# Mutations in a nanobody against a ubiquitin-like protein

Target, ubiquitin-related modifier 1 from Pleosporineae, possibly one domain of it: MSDDATIPITIEFSGGLEILFANQKKYNLSLPTKDESGEPATVAFLVRYLCDHIMKDPRKELFVLDDTVRPGILVLINEADWELEGEDKYQVQKDDHIMFVSTLHGG

Starting binder, a nanobody: QVKLEESGGGLVQAGGSLRLSCAASERIDGEAIYAWFRQAPGAEREFVAVIISEYDEPYYADSVKGRFTISRDNAKVTVYLQMNNLKREDTAVYFCAVYVVYEDGGGPTSSYYWGQGTQVTVSS

Predicted starting complex, target first:
């Protein structure tokens, strides 16, 4: 298997986060299986990937704070709260469905 | 500290309905995400439904779409889960959760508040 291998996943945004991603709520992505250091791709890597390659809005602070998902965003991995799955250390698997829900408003 | 108390669980025949309620000990205004999760014996807690307070925008797990409805009553500090056409696989302890963002000058922080759970048992 080459180091360029990817896996298909589904990403979903709700609660206004889709504004950062061209108002598209659902993305079918081919995620690299390894991060920049050659380690298995985790949610931490996925979040960087979304910011670097998918996000169209410059306001990254509405999604990421202190190198992790901004407080106030609910993260669901295959309909489980990511805290049960290891949070940003969860290794992303083929066909994962990962959803980010926020209360994104000028609040 | 916000405390949550679920009620409305019980034993029901398949095809029946139940309405779960989640009462909070104090008003939760502003930016909050209200959710229901469930946990069957021997399984991990799984997502059921979520509603976002400012826009009343609901989202549901695929297994309950079209059968369950989440709603809230801001005046009574209560979140509801209307469960229709119940199936044996819906048997679980149901937990109410509220995800609240606090901003106090040191930057945003968040807290999840969880209820004790209420048992729903669907008989064949």
């Amino acid at each position: 298997m080459s180091d360029d291998a990817t896996i298909p996943i589904t990403i979903e945004f709700s609660g206004g986060l889709e504004i950062l991603f061209a108002n598209q709520k659902k993305y079918n992505l081919s995620l690299p299986t390894k991060d920049e250091s050659g380690e298995p791709a985790t949610v931490a890597f996925l979040v960087r990937y979304l910011c670097d390659h998918i996000m169209k809005d410059p306001r990254k602070e509405l999604f990421v704070l202190d190198d992790t998902v901004r407080p106030g965003i609910l993260v669901l991995i295959n309909e489980a709260d990511w805290e049960l799955e290891g949070e940003d250390k969860y290794q992303v698997q083929k066909d994962d469905h990962i959803m980010f829900v926020s209360t994104l408003h000028g609040g | 500290q916000v405390k949550l108390e679920e009620s409305g669980g019980g034993l029901v025949q398949a095809g029946g309905s139940l309405r779960l309620s989640c009462a909070a000990s104090e008003r939760i205004d502003g930016e909050a995400i209200y959710a229901w999760f469930r946990q069957a014996p021997g399984a991990e807690r799984e997502f059921v439904a979520v509603i976002i307070s400012e826009y009343d925008e609901p989202y549901y797990a695929d297994s309950v779409k079209g059968r369950f409805t989440i709603s809230r009553d801001n005046a009574k500090v209560t979140v509801y889960l209307q469960m229709n056409n119940l199936k044996r696989e819906d048997t679980a302890v149901y937990f109410c959760a509220v995800y609240v963002v606090y901003e106090d000058g040191g930057g945003p922080t968040s807290s999840y508040y969880w209820g004790q759970g209420t048992q729903v048992t669907v008989s064949s």

Residues are numbered sequentially along each chain as shown. The target is a small ubiquitin-like protein that serves as a sulfur carrier. Every structure, contact and change in binding described here was computed from models; none was measured in a laboratory.

The site is a patch of strands and the loops beside them. Its middle is greasy, with the target's L74, L76, M99 and V101. Along one side lie acidic residues, among them D81, E83 and E85, with E79 nearby and E12 on a neighboring strand. R70, P71 and G72 form one loop, and T103, H105 and G106 belong to the flexible tail.

The starting nanobody covers this patch with all three of its CDR loops and some framework. I33 and I52 sit against V101 and T103, and F37 and F47 cover L76. Y59 hydrogen-bonds to E12, while the CDR3 residues Y99, V101, P108 and S110 reach L74 and the R70 loop. The nanobody's E103 forms a salt bridge with R70. Each mutant below is compared with the best design so far, which at first is this starting nanobody.

## P108K

P108 is in CDR3, where it rested against the target's L65 and R70. The mutation replaced a compact, rigid, uncharged residue with a long, positively charged one.

Predicted binding was weaker, so proline stayed. The model did not settle on a reliable placement for K108. A likely reason is charge: lysine and the target's R70 are both positive, and would tend to repel each other.

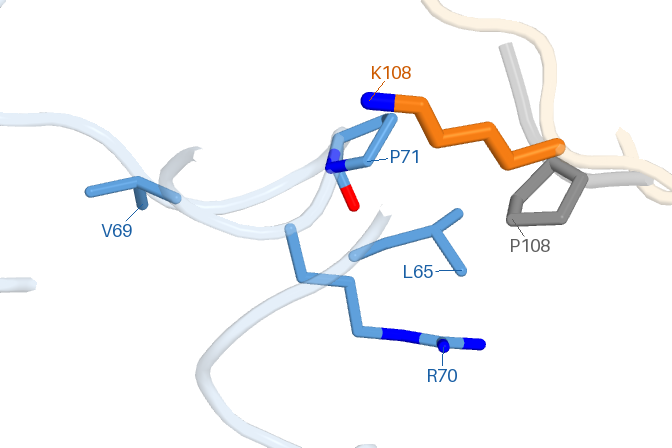
The P108K mutation, with the old side chain in gray, the new one in orange and the target's L65, V69, R70 and P71 in blue. Throughout, dashed lines are the polar contacts of just the one model drawn; the text counts only contacts that most of the models share.

## Y55L

Y55, in CDR2, made only slight contact with the target's H105. The mutation swapped its aromatic ring for a smaller, purely greasy side chain.

Predicted binding was essentially unchanged, and the mutation was not kept. L55 was modelled against the target's G15 instead of H105. One light contact at the edge of the site seems to have been traded for another.

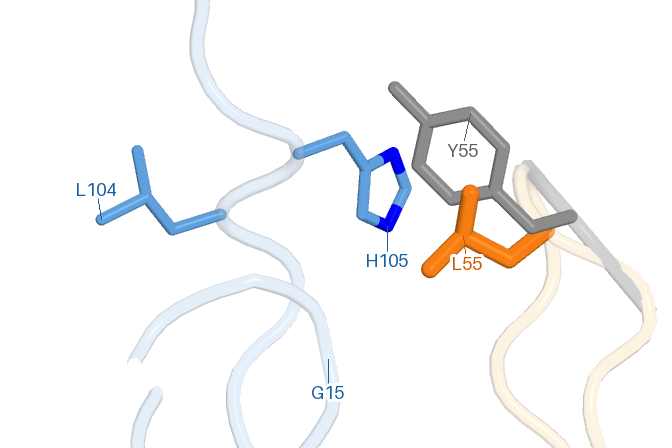
The Y55L mutation beside the target's G15, L104 and H105.

## I33V

I33, in CDR1, lay against the target's L74, V101, S102 and T103. Valine has the same branched, greasy character but is one carbon shorter.

This mutant also showed no real change in predicted binding, and isoleucine remained in the best design so far. V33 still touched V101 and S102, but no longer L74 or T103. Perhaps the greasy character that survived was enough to make up for the lost reach.

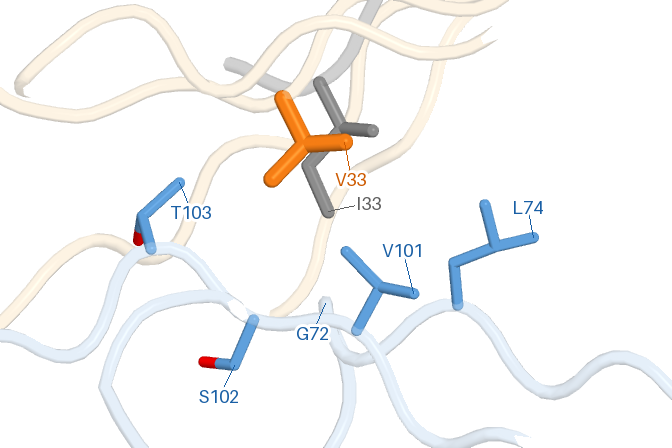
The I33V mutation with the target's G72, L74, V101, S102 and T103.

## E31T

E31, also in CDR1, sat against the target's T103 and H105 in the tail. Threonine is shorter and carries no charge.

The predicted binding was weaker, and E31 was retained. No dependable contacts could be assigned to T31. The shorter side chain may simply reach the tail less well, though the loss of charge came with it and this mutant cannot separate the two.

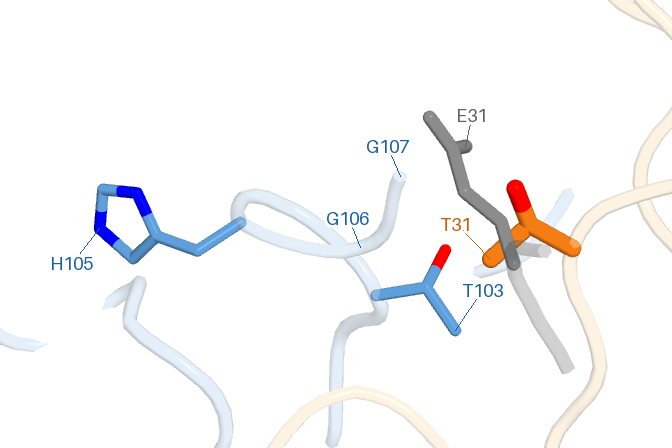
The E31T mutation and the target's T103, H105, G106 and G107.

## E54Y

E54, in CDR2, had no lasting contact with the target. The mutation put a large aromatic side chain in place of a charged one.

Predicted binding stayed about level, so the best design so far did not change. Y54 did gain a contact, lying against the target's H105. An added contact need not add predicted affinity, and the model does not show what offset this one.

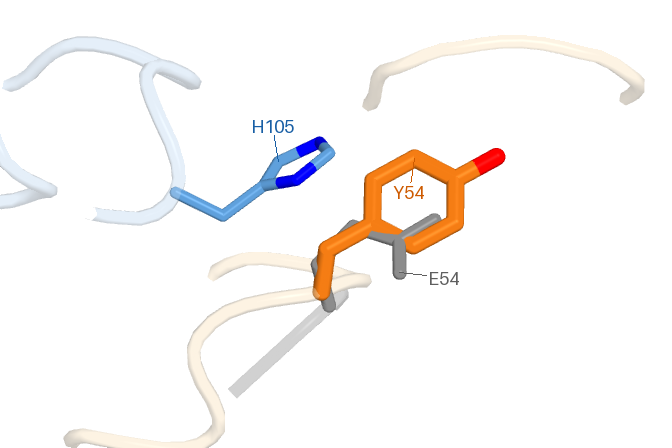
The E54Y mutation near the target's H105.

## E54F

The same position was then given phenylalanine, which is tyrosine without its hydroxyl group. As before, the E54 being replaced had no steady partner on the target.

Again there was no meaningful difference in predicted binding, and E54 stayed. F54 settled against the target's H105, much as Y54 had. Elsewhere, the binder's E31 gained a hydrogen bond to H105 and its Y55 came to rest on G15. Even these extras brought no predicted gain, which suggests that contacts around this part of the tail are worth little.

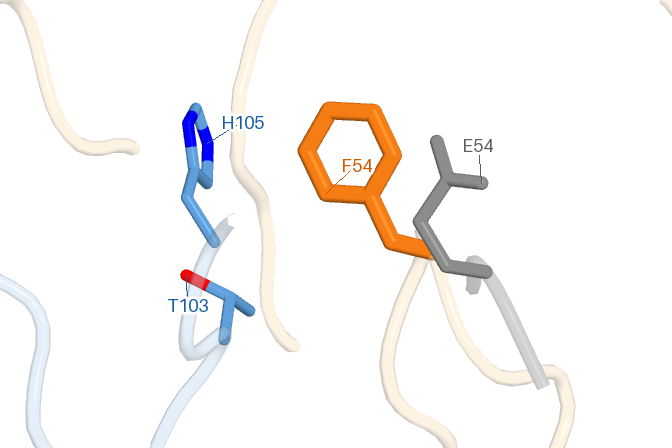
The E54F mutation with the target's T103 and H105.

## E31F

This mutation returned to E31, the CDR1 residue that touched the target's T103 and H105. Phenylalanine is bulky and aromatic, and has neither charge nor polarity.

The mutant was predicted to bind more weakly and was set aside. F31 had no trustworthy position in the model. Threonine is small and phenylalanine large, yet both did worse here, so size alone does not explain the pattern. What they share is the loss of glutamate's long, polar side chain.

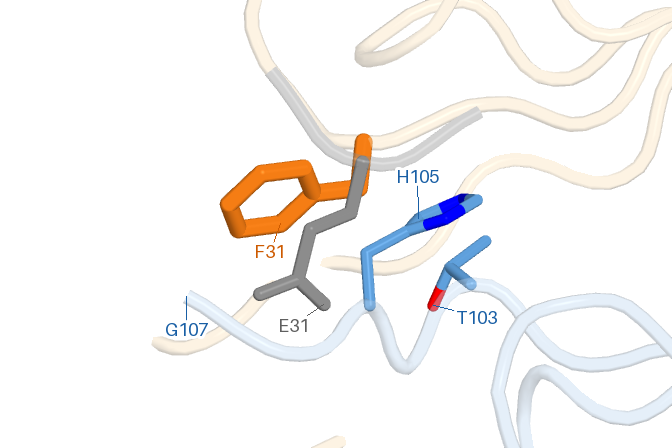
The E31F mutation with the target's T103, H105 and G107.

## I52Y

I52 is a CDR2 residue that lay against the target's V101 and T103. Tyrosine is larger, aromatic and partly polar.

Predicted binding came out weaker, and isoleucine was kept. The modelled Y52 had no clear resting place. The likeliest explanation is bulk: there may be too little room for a ring where isoleucine sat.

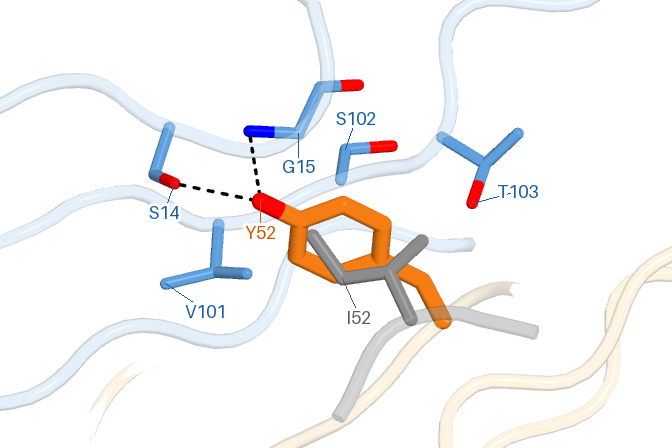
The I52Y mutation with the target's S14, G15, V101, S102 and T103.

## A32S + I52Y

Here I52Y was combined with a second mutation, A32S in CDR1. A32 had only a glancing contact with the target's T103, and serine adds a small polar group. I52 made the same contacts with V101 and T103 as before.

The double mutant was also weaker in predicted binding, and neither mutation was carried forward. The model gave no firm contacts for S32 or Y52. Since I52Y alone had already been unfavorable, all that can be said is that A32S did not rescue it. The effect of A32S by itself remains unknown.

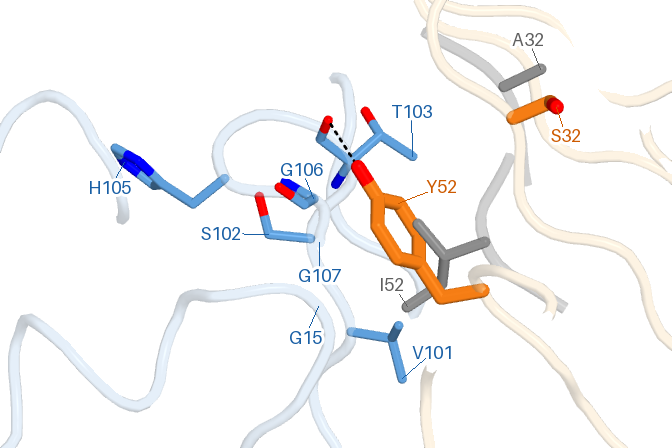
The A32S + I52Y mutations with the target's G15, V101, S102, T103, H105, G106 and G107.

## Y99H + V101P

Both mutations are in CDR3. Y99 lay against the target's L74, and the binder's V101 against the target's G72. Histidine is a smaller, more polar ring than tyrosine, while proline stiffens the backbone.

Together they gave weaker predicted binding, so both original residues stayed. Neither H99 nor P101 could be placed with confidence. Either mutation could be responsible, because the pair was not separated.

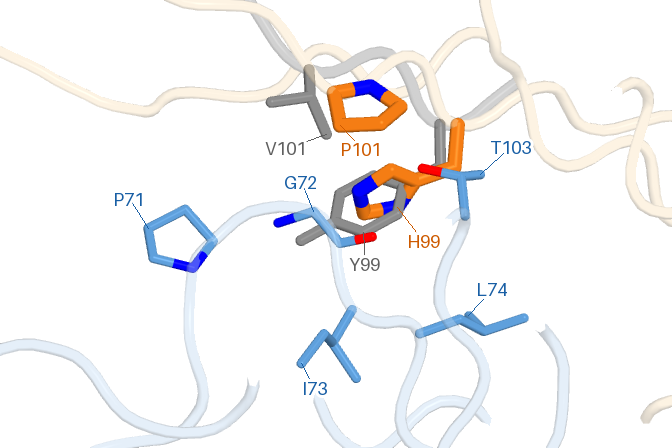
The Y99H + V101P mutations with the target's P71, G72, I73, L74 and T103.

## Y99D

This mutation changed Y99 alone. The tyrosine's contact with the target's L74 was replaced by whatever a short, negatively charged aspartate could offer.

Predicted binding was weaker once more, and Y99 was kept. D99 had no well-defined contacts. Next to a leucine, a charged side chain is a poor substitute for an aromatic ring, which probably accounts for the result.

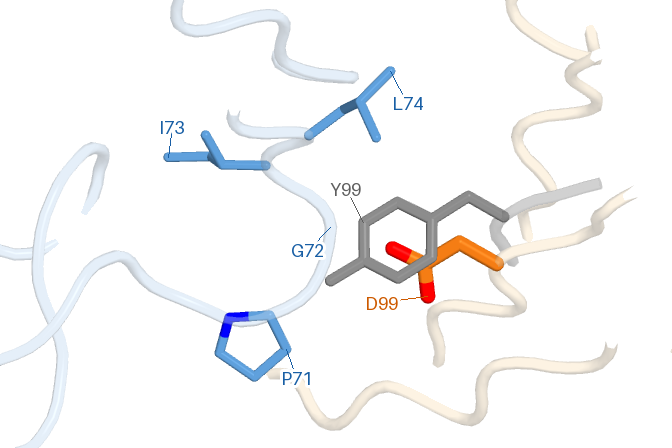
The Y99D mutation with the target's P71, G72, I73 and L74.

## Y112R

Y112, near the end of CDR3, only brushed the target's L74, D81 and E83. Arginine is long and positively charged.

Predicted binding was much stronger, and R112 became part of the best design so far. The new side chain formed salt bridges with the target's D81 and E83 and also lay against E83. Opposite charges offer a natural explanation: a positive group now faces two negative ones.

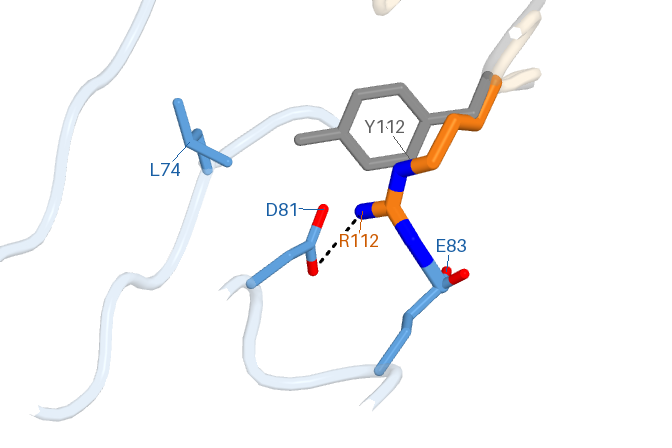
The Y112R mutation with the target's L74, D81 and E83.

## I52T

In the model now carrying R112, I52 touched the target's G15 and H105 as well as V101 and T103. Threonine is similar in shape but smaller, with a hydroxyl group in place of some of the grease.

This mutant had stronger predicted binding, and T52 was carried forward. Oddly, T52 made only faint contacts, with G15, V101, S102 and H105, so the contacts do not explain the gain. Together with the I52Y result, it fits the idea that a smaller side chain suits this spot, but that is a tentative reading.

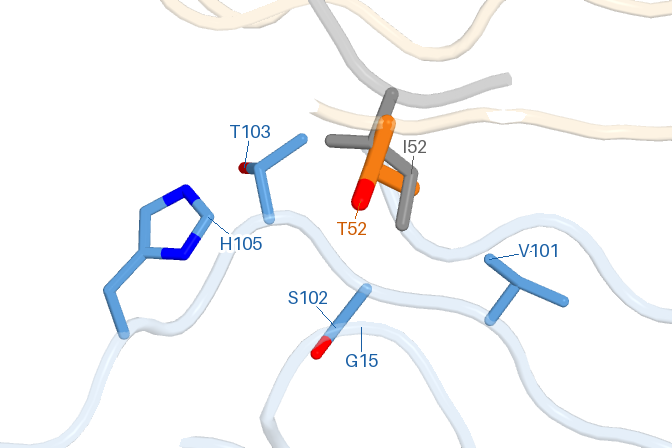
The I52T mutation with the target's G15, V101, S102, T103 and H105.

## Y59N + D104S

Y59, in CDR2, hydrogen-bonded to the target's E12 and lay against E12 and M99. D104, in CDR3, had no steady contact with the target. The first mutation brought in a smaller polar residue, and the second replaced a negative charge with a small neutral side chain.

The pair was predicted to bind more strongly, and both mutations joined the best design so far. N59 hydrogen-bonded to the target's S14 instead of E12 and kept its contact with M99. S104, like D104, touched nothing consistently. The new hydrogen bond is the visible change, but it replaced an old one, and no mutant tested either mutation alone, so the credit cannot be divided.

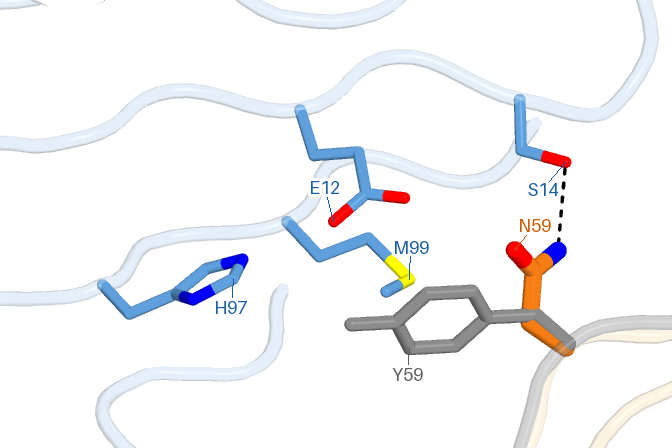
The Y59N mutation, one of the pair, with the target's E12, S14, H97 and M99.

## S110N

S110, in CDR3, lay against the target's P71, and its side chain hydrogen-bonded to the backbone of G72. Asparagine is also polar, but larger.

The predicted binding was much weaker, and serine stayed. N110 still touched P71 but lost the hydrogen bond to G72, and the binder's P108 lost its contact with R70. The extra size may have disturbed a close fit along this loop.

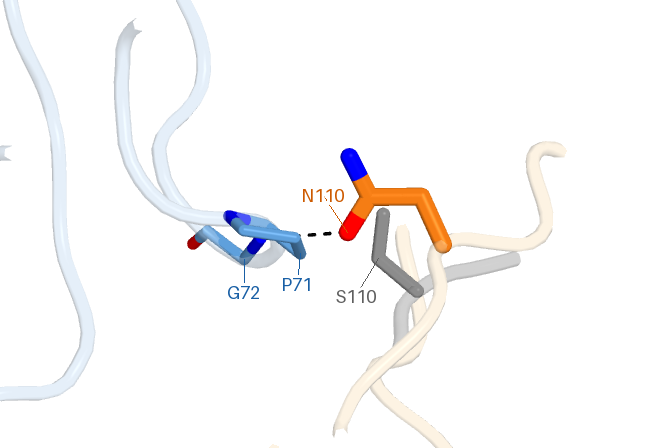
The S110N mutation with the target's P71 and G72.

## E31Q

E31 now lay against the target's T103 and G106. Glutamine is almost the same size and shape as glutamate and is still polar, but has no charge.

Predicted binding was practically the same, so glutamate was left in place. Q31 made only light contact with T103. Beside the weaker E31T and E31F mutants, this suggests that a long, polar side chain matters more here than the negative charge.

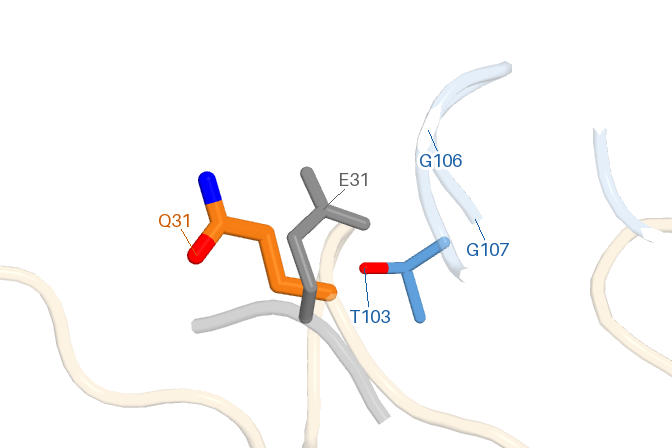
The E31Q mutation with the target's T103, G106 and G107.

## The best design overall

The best design carries Y112R, I52T, Y59N and D104S, and its predicted binding is much stronger than that of the starting nanobody. The model is only moderately confident about its interface.

Final binder: QVKLEESGGGLVQAGGSLRLSCAASERIDGEAIYAWFRQAPGAEREFVAVITSEYDEPNYADSVKGRFTISRDNAKVTVYLQMNNLKREDTAVYFCAVYVVYESGGGPTSSRYWGQGTQVTVSS

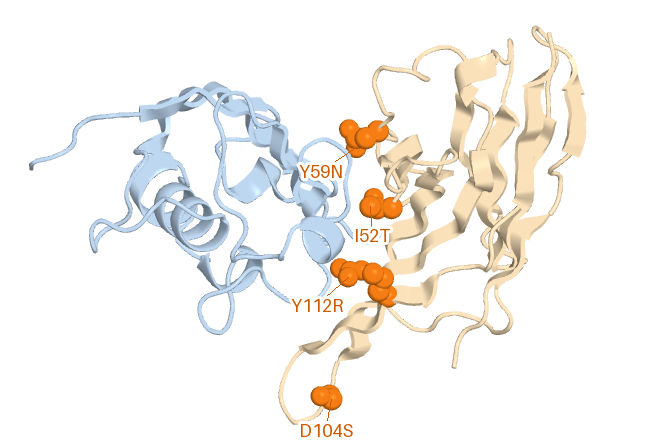
The whole final complex, with the target in pale blue, the binder in pale orange and the side chains that differ from the start as orange spheres.

## What this target wants from a binder

The predictions favor a positive charge facing the target's acidic pair, D81 and E83. Arginine at position 112 supplies it, and was the clearest single gain. The reverse applies beside R70, where P108 seems better left uncharged than made into lysine.

Over the greasy center, the predictions favor an aromatic residue at 99 against L74, since aspartate did worse there and histidine did worse in a pair. Position 33 accepts either isoleucine or valine. At 52, threonine is preferred to isoleucine, and tyrosine is best avoided. Asparagine at 59 is a reasonable choice, though its benefit was only seen together with D104S.

Along the P71 and G72 loop, a small serine at 110 looks important, and even asparagine appears too much. At 31, facing the tail, a long polar side chain is favored, either glutamate or glutamine, over threonine or phenylalanine. Positions 54 and 55 tolerated change without predicted benefit, so new contacts with H105 are a poor goal in themselves.

One open question remains. The binder's E44 and E46 sit near the target's E85 and E79, negative beside negative. Neither was mutated, so whether relieving that repulsion would help is still untested, even in the models.